# Nanobody design against a DUF4318 domain-containing protein from Eubacteriales

Target sequence: MARKISAMRAEEKLGGFATAKKHITVQYNERERSVDNLLSLIRRDAIENHGITDDDITEVNVYIKPEENAVYYVINNKVQGQIEF

Starting nanobody, numbered sequentially along the chain: QVQLQESGGGLVQPGGSLRLSCAASGFTSKIMAYGWFRQAPGKEREFVAASVLLFGSTNYADSVKGRFTISTDNAKNTVYLQMNSLNSGDTAVYYCAAITSFSGDLDDEENYAYWGQGTQVTVSS

Backbone model:
Amino acid sequence: MARKISAMRAEEKLGGFATAKKHITVQYNERERSVDNLLSLIRRDAIENHGITDDDITEVNVYIKPEENAVYYVINNKVQGQIEF
Amino acid sequence: QVQLQESGGGLVQPGGSLRLSCAASGFTSKIMAYGWFRQAPGKEREFVAASVLLFGSTNYADSVKGRFTISTDNAKNTVYLQMNSLNSGDTAVYYCAAITSFSGDLDDEENYAYWGQGTQVTVSS
């Protein structure tokens, strides 16, 4: 038990792809959008417009369609929504 | 004229399989999701399965998980429901439905603007 916890913490200190901070930028024509910002907007849209409780979110599928000026999402394979790209 | 037309219903023995098809025609707006619903005599219509076309996300009622599989052939504008391990509780009229706006819960029939006429599935005793 203690050895497992220490290994996890040591792994976090040394990094690794799975735990690394990832910053994703989508560029289309002359428009640029941060995925972190899109995810924040999706979370807000889901809570405010779809009645989602944040703690109930277990899976978010996101599909970025810049040519449609849209970002589509599905929460928990059930709740569909979209935001502007 | 917008139309959803189901086919493939019929009589089947318990433990058997059927594959339902639903052909979509006349849509001028992009179909965003298909749903399958069913209604047994004297009961409320209930959700069976849904598929979001753009992403391949699927959602199933608990009563059919592991037995039913929804799939699509976008080139043919057709959605399918493969039904395996059928039992008497699956006897119902099955309806195909479609959503053209990308908002709302997939298991809520009120979010589906377009409906087929239904196809009868009967699992013999």

All structures and effects on binding were predicted by computation, not measured in experiments.

## Candidate 1

The binder's valine 52 was changed to proline and glycine 104 to isoleucine. Val52 (CDR2) had rested on target Val74, and Gly104 (CDR3) had shared a backbone hydrogen bond with target Gln80.

The model suggested lower affinity than for the starting design, which remained the current lead. No reliable pose emerged. Either replacement could have distorted its loop, since both restrict the backbone.

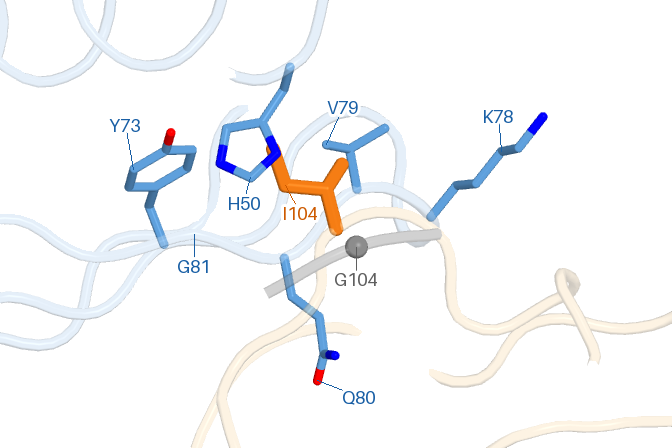
Glycine 104 to isoleucine, overlaid on the earlier pose near target His50, Val79 and Gln80, with the old residue gray, the new orange and the target blue. In every panel, a dashed line is a polar contact in that particular model; some don't hold up in repeat predictions, and the text doesn't count them.

## Candidate 2

In CDR3, serine 103, which had grazed target His50 and Gln80, was changed to tryptophan.

By the model's reckoning, this was a weaker binder than the current lead. Its placement was uncertain, leaving the cause unclear.

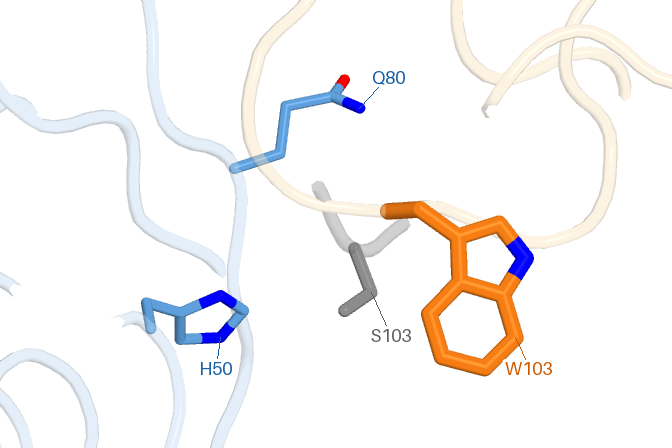
Serine 103 to tryptophan, overlaid on the earlier pose beside target His50 and Gln80.

## Candidate 3

Serine 101 to lysine altered a CDR3 residue that had only brushed target Gln80.

With lysine installed, the binder was predicted to be inferior, and it lacked a dependable pose. Added positive charge may have been unwelcome on a face bearing target Lys65 and Lys78.

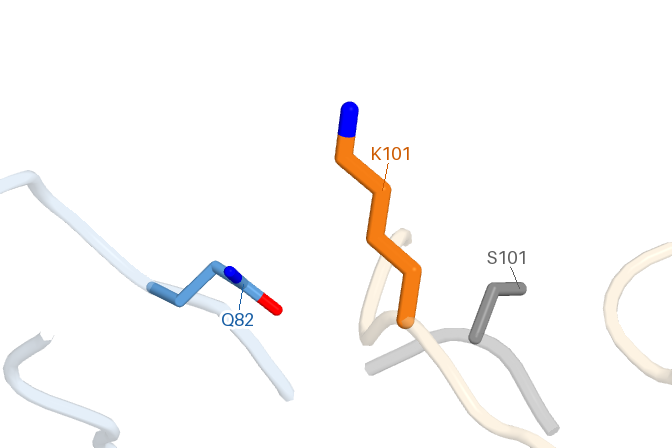
Serine 101 to lysine, with target Gln82.

## Candidate 4

Valine 52 to leucine lengthened a binder side chain that had lain against target Val74.

The model put affinity below the current lead's and found no convincing pose. The larger residue may not have fitted.

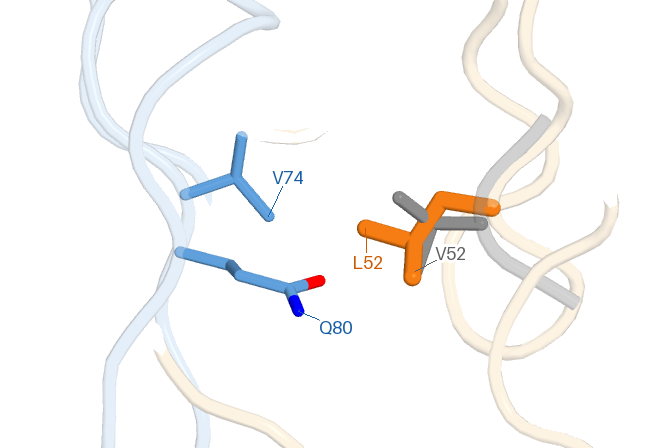
Valine 52 to leucine, with target Val74 and Gln80.

## Candidate 5

In CDR1, lysine 30, which had sat near the like charge of target Lys65, was changed to tyrosine.

The variant was computed to be a weaker binder and could not be placed reliably. Removing a repulsion would ordinarily help, so the contacts did not explain this.

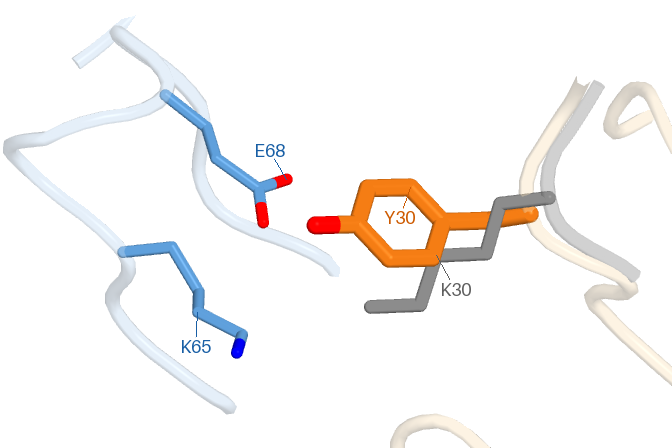
Lysine 30 to tyrosine, overlaid on the earlier pose near target Lys65 and Glu68.

## Candidate 6

Two CDR2 replacements came together, leucine 54 to methionine and serine 57 to isoleucine. Leu54 had leaned on target Tyr72, while Ser57 had skimmed target Asn61 and Asn77.

With both installed, the binder was predicted to be far superior and became the current lead. Met54 reached target Tyr63 and Lys65 as well as Tyr72, and Ile57 lay against target Asn61, Val74 and Asn77, although binder Val52 lost its packing on Val74. Broader nonpolar coverage of the target's strands probably helped, but neither replacement was tested alone.

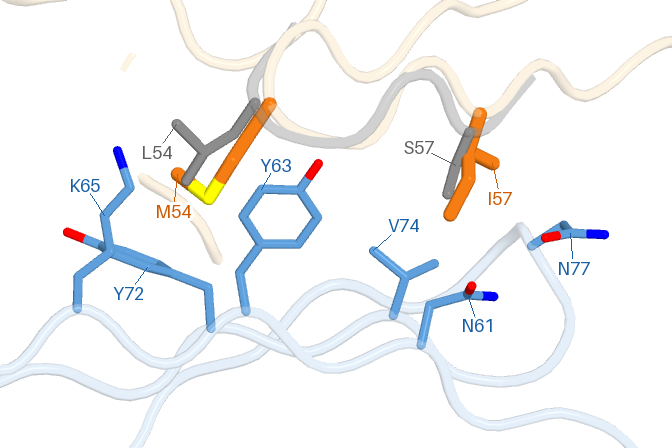
Leucine 54 to methionine and serine 57 to isoleucine, with target Asn61, Tyr63, Lys65, Tyr72, Val74 and Asn77.

## Candidate 7

The binder's isoleucine 57 was changed to proline and aspartate 107 (CDR3) to leucine. Ile57 had covered target Asn61, Val74 and Asn77, and Asp107 had formed a salt bridge with target Lys78.

The model suggested much lower affinity. Pro57 made no lasting contact, Leu107 merely packed against Lys78, and binder Phe55 came away from target Tyr72 and Tyr73. New packing by binder Met32 on Tyr72 and Thr58 on Asn77 apparently could not compensate.

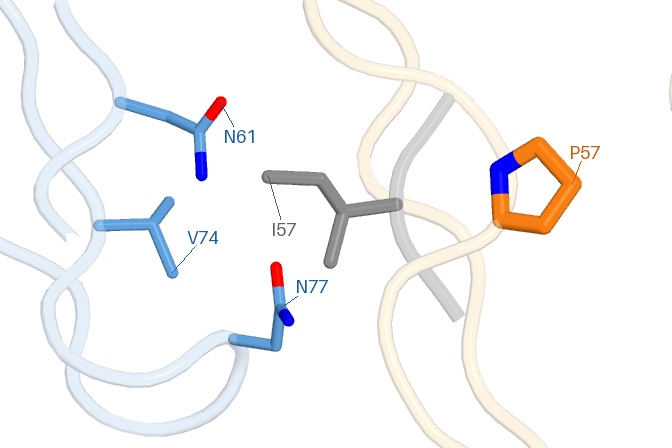
Isoleucine 57 to proline, with target Asn61, Val74 and Asn77.

## Candidate 8

In CDR3, serine 101 was changed to aspartate and serine 103 to tryptophan. Both had lightly touched target Gln80, and Ser103 also target His50.

By the model's reckoning, this was a stronger binder, and it became the current lead. Trp103 packed against His50 and hydrogen-bonded to it, while Asp101 just brushed target Gln82. Since tryptophan alone had fared worse in candidate 2, its value seemed to depend on Asp101, the altered CDR2, or both.

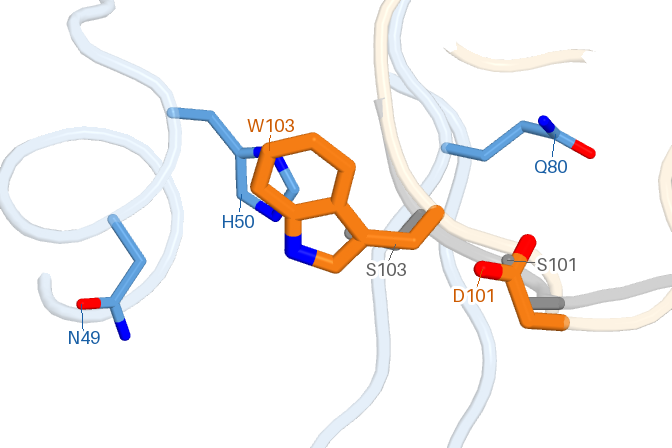
Serine 101 to aspartate and serine 103 to tryptophan, with target Asn49, His50 and Gln80.

## Candidate 9

Valine 52 to asparagine altered a binder residue that by then only grazed target Val74 and Gln80.

With asparagine installed, the binder was predicted to be inferior. Asn52 hydrogen-bonded to Gln80, binder Asp107 packed on target Lys78, and binder Lys30 moved away from target Lys65. However, binder Met54 lost a backbone hydrogen bond to target Tyr63. As with the other replacements here, valine may have supported CDR2 better.

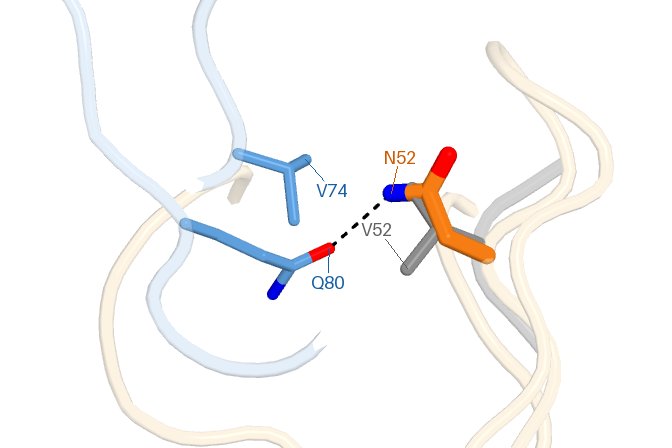
Valine 52 to asparagine, with target Val74 and Gln80.

## Candidate 10

The binder's glycine 104, backbone-bonded to target Gln80, was changed to leucine.

The model suggested far lower affinity and gave no trustworthy pose. This lone replacement implied that the close backbone approach needed glycine's small size or flexibility.

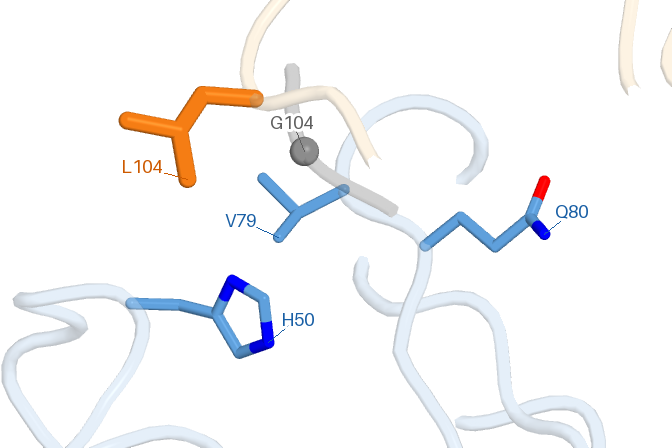
Glycine 104 to leucine, with target His50, Val79 and Gln80.

## Candidate 11

The binder's phenylalanine 55 was changed to lysine and phenylalanine 102 to histidine. Phe55 (CDR2) had spanned target Asn61 to Tyr63 and Tyr72 to Val74. Phe102 (CDR3) had covered target Tyr72, Val74, Gln80 and Gly81.

The variant was computed to be a much weaker binder, with no settled pose. Polar residues probably suited this largely hydrophobic patch poorly, though their effects could not be separated.

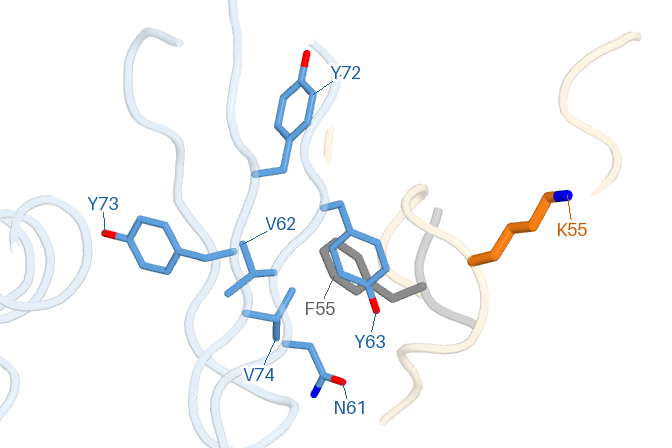
Phenylalanine 55 to lysine, with target Asn61, Tyr63, Tyr72 and Val74.

## Candidate 12

In CDR3, glycine 104 was changed to arginine and aspartate 107 to glutamate. They had supplied, respectively, a backbone bond to target Gln80 and a salt bridge to target Lys78.

With both installed, the binder was predicted to be far inferior, and its placement was unreliable. Glutamate kept the charge, making the loss of glycine the likelier cause.

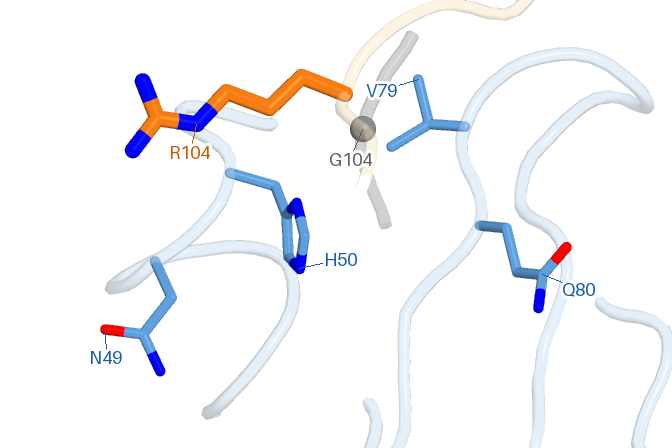
Glycine 104 to arginine, with target Asn49, His50, Val79 and Gln80.

## Candidate 13

The binder's methionine 54 was changed to lysine and aspartate 105 (CDR3) to phenylalanine. Met54 had contacted target Tyr63, Lys65 and Tyr72, with a backbone bond to Tyr63. Asp105 had rested against target Lys78.

The model suggested much lower affinity and found no firm pose. One replacement put positive charge near Lys65 and the other removed negative charge near Lys78, so either could have hurt.

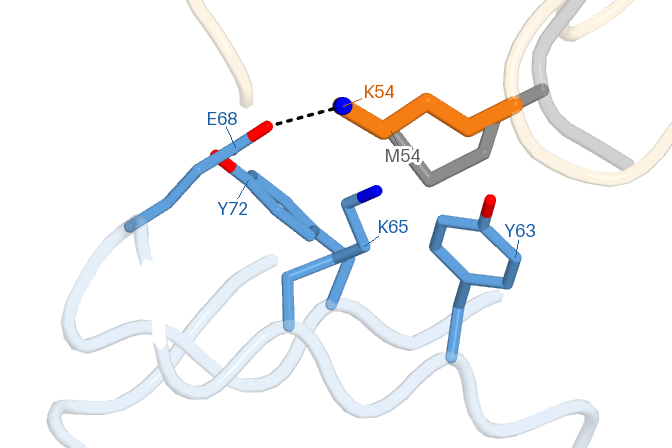
Methionine 54 to lysine, with target Tyr63, Lys65, Glu68 and Tyr72.

## Candidate 14

The binder's isoleucine 57 was changed to arginine and leucine 106 (CDR3) to glutamine. Ile57 had lain on target Asn61, Val74 and Asn77. Leu106 had packed against target Lys78 and Gln80, pairing with the Lys78 backbone.

By the model's reckoning, this was a far weaker binder, without a credible pose. Losing nonpolar packing at either site was a plausible reason.

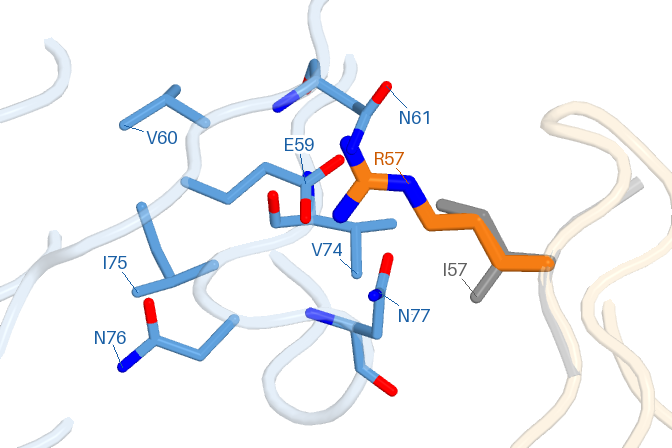
Isoleucine 57 to arginine, overlaid on the earlier pose near target Asn61, Val74 and Asn77.

## Candidate 15

In CDR3, glycine 104 was changed to aspartate and aspartate 105 to glutamate. Gly104 had bonded to the backbone of target Gln80, and Asp105 had touched target Lys78.

With these installed, the binder was predicted to be far inferior and could not be positioned reliably. The second replacement was conservative, so suspicion again fell on position 104.

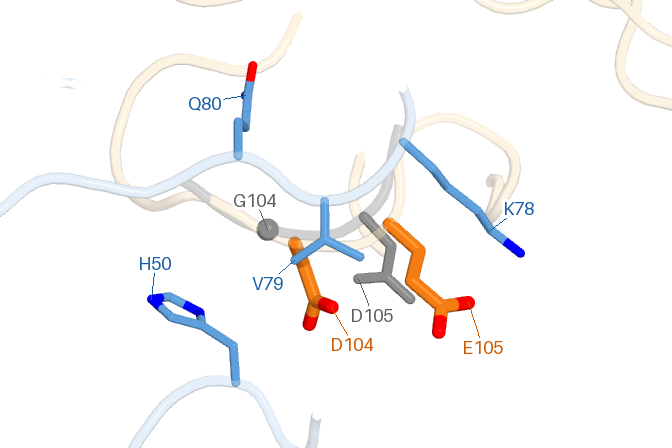
Glycine 104 to aspartate and aspartate 105 to glutamate, with target His50, Lys78, Val79 and Gln80.

## Candidate 16

Tryptophan 103 to leucine altered the binder residue that had packed against target His50 and hydrogen-bonded to it.

The model suggested much lower affinity. Leu103 kept the packing but lost the bond. In this background, tryptophan's broad ring, its NH group, or both appeared important.

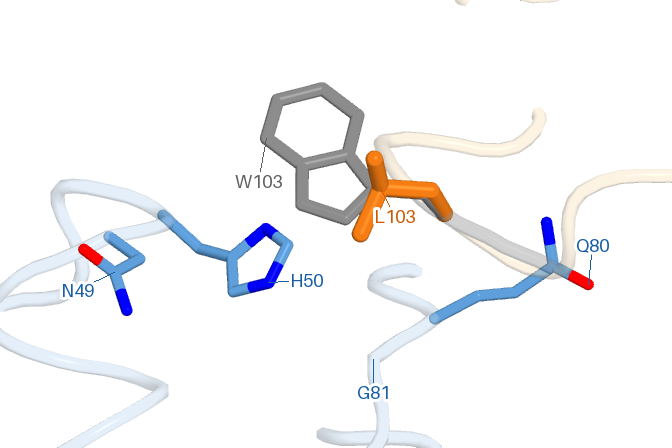
Tryptophan 103 to leucine, with target Asn49, His50, Gln80 and Gly81.

## Candidate 17

In CDR3, isoleucine 99, which had scarcely reached target Gln80, was changed to glutamine.

The variant was computed to be a stronger binder and became the current lead. Gln99 hydrogen-bonded to Gln80, and binder Met32 gained packing on target Tyr72. The longer amide side chain probably turned a marginal contact into a useful one.

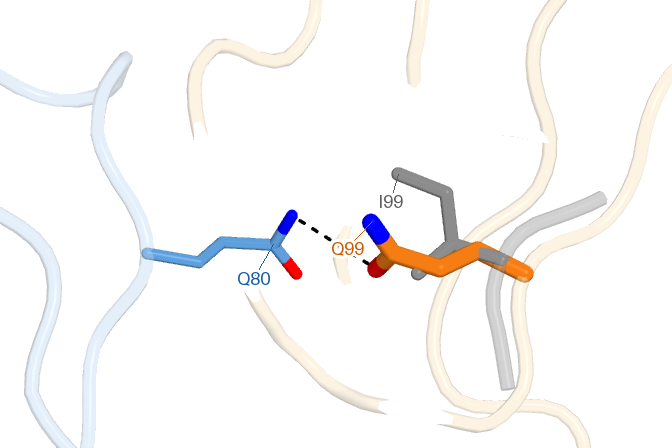
Isoleucine 99 to glutamine, with target Gln80.

## Candidate 18

The binder's phenylalanine 55 was changed to leucine and glycine 104 to phenylalanine. Phe55 had bridged the target strands carrying Tyr63 and Tyr72, and Gly104 had paired with the backbone of target Gln80.

With both installed, the binder was predicted to be far inferior, and no dependable pose emerged. Losing glycine could have sufficed, so leucine's effect remained unknown.

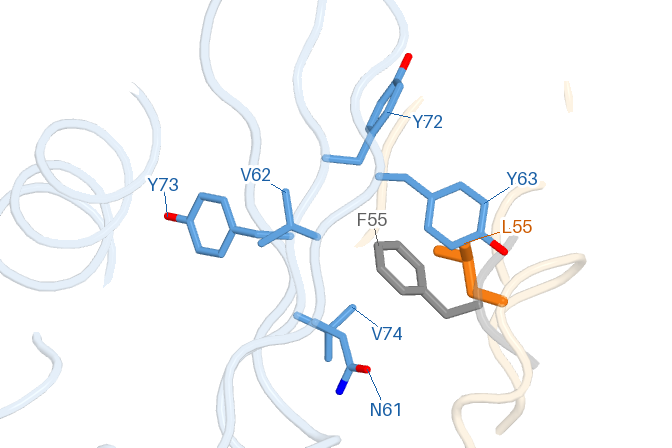
Phenylalanine 55 to leucine, overlaid on the earlier pose near target Tyr63, Tyr72 and Val74.

## The final design and what the target favors

Candidate 17 was the best overall, with a confidently modelled interface and far stronger predicted binding than the start. It carried Met54, Ile57, Gln99, Asp101 and Trp103.

Final sequence: QVQLQESGGGLVQPGGSLRLSCAASGFTSKIMAYGWFRQAPGKEREFVAASVLMFGITNYADSVKGRFTISTDNAKNTVYLQMNSLNSGDTAVYYCAAQTDFWGDLDDEENYAYWGQGTQVTVSS

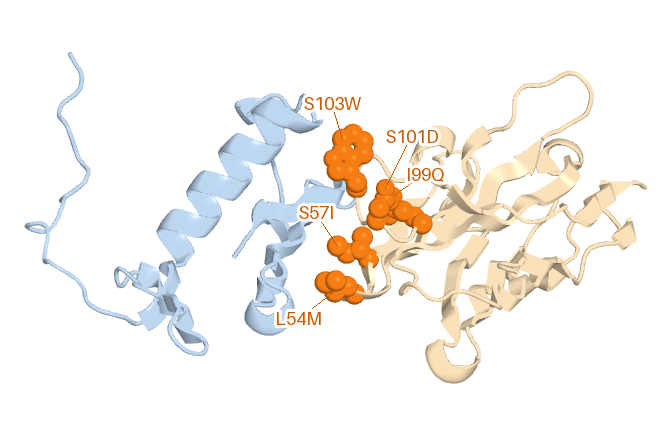
The final complex, with the target pale blue, the binder pale orange and the changed side chains as orange spheres.

The predictions favored hydrophobic cover over target Tyr63, Tyr72 and Val74, supplied by the binder's aromatic Phe55 and Phe102 together with Met54 and Ile57. They also favored close backbone pairing of binder Gly104 and Leu106 with target Gln80 and Lys78.

Around that core, the preferred design offered glutamine at 99 to bond with target Gln80, and aspartates at 105 and 107 beside target Lys78. Tryptophan at 103 suited target His50, but was favored only alongside Asp101 and the revised CDR2.

The predictions argued against replacing binder Gly104 or Val52, exchanging Trp103 for leucine, or putting lysine at 101. Positive charge at 54, 55 or 57 and proline at 57 also fared poorly, although each was tested only with a second replacement.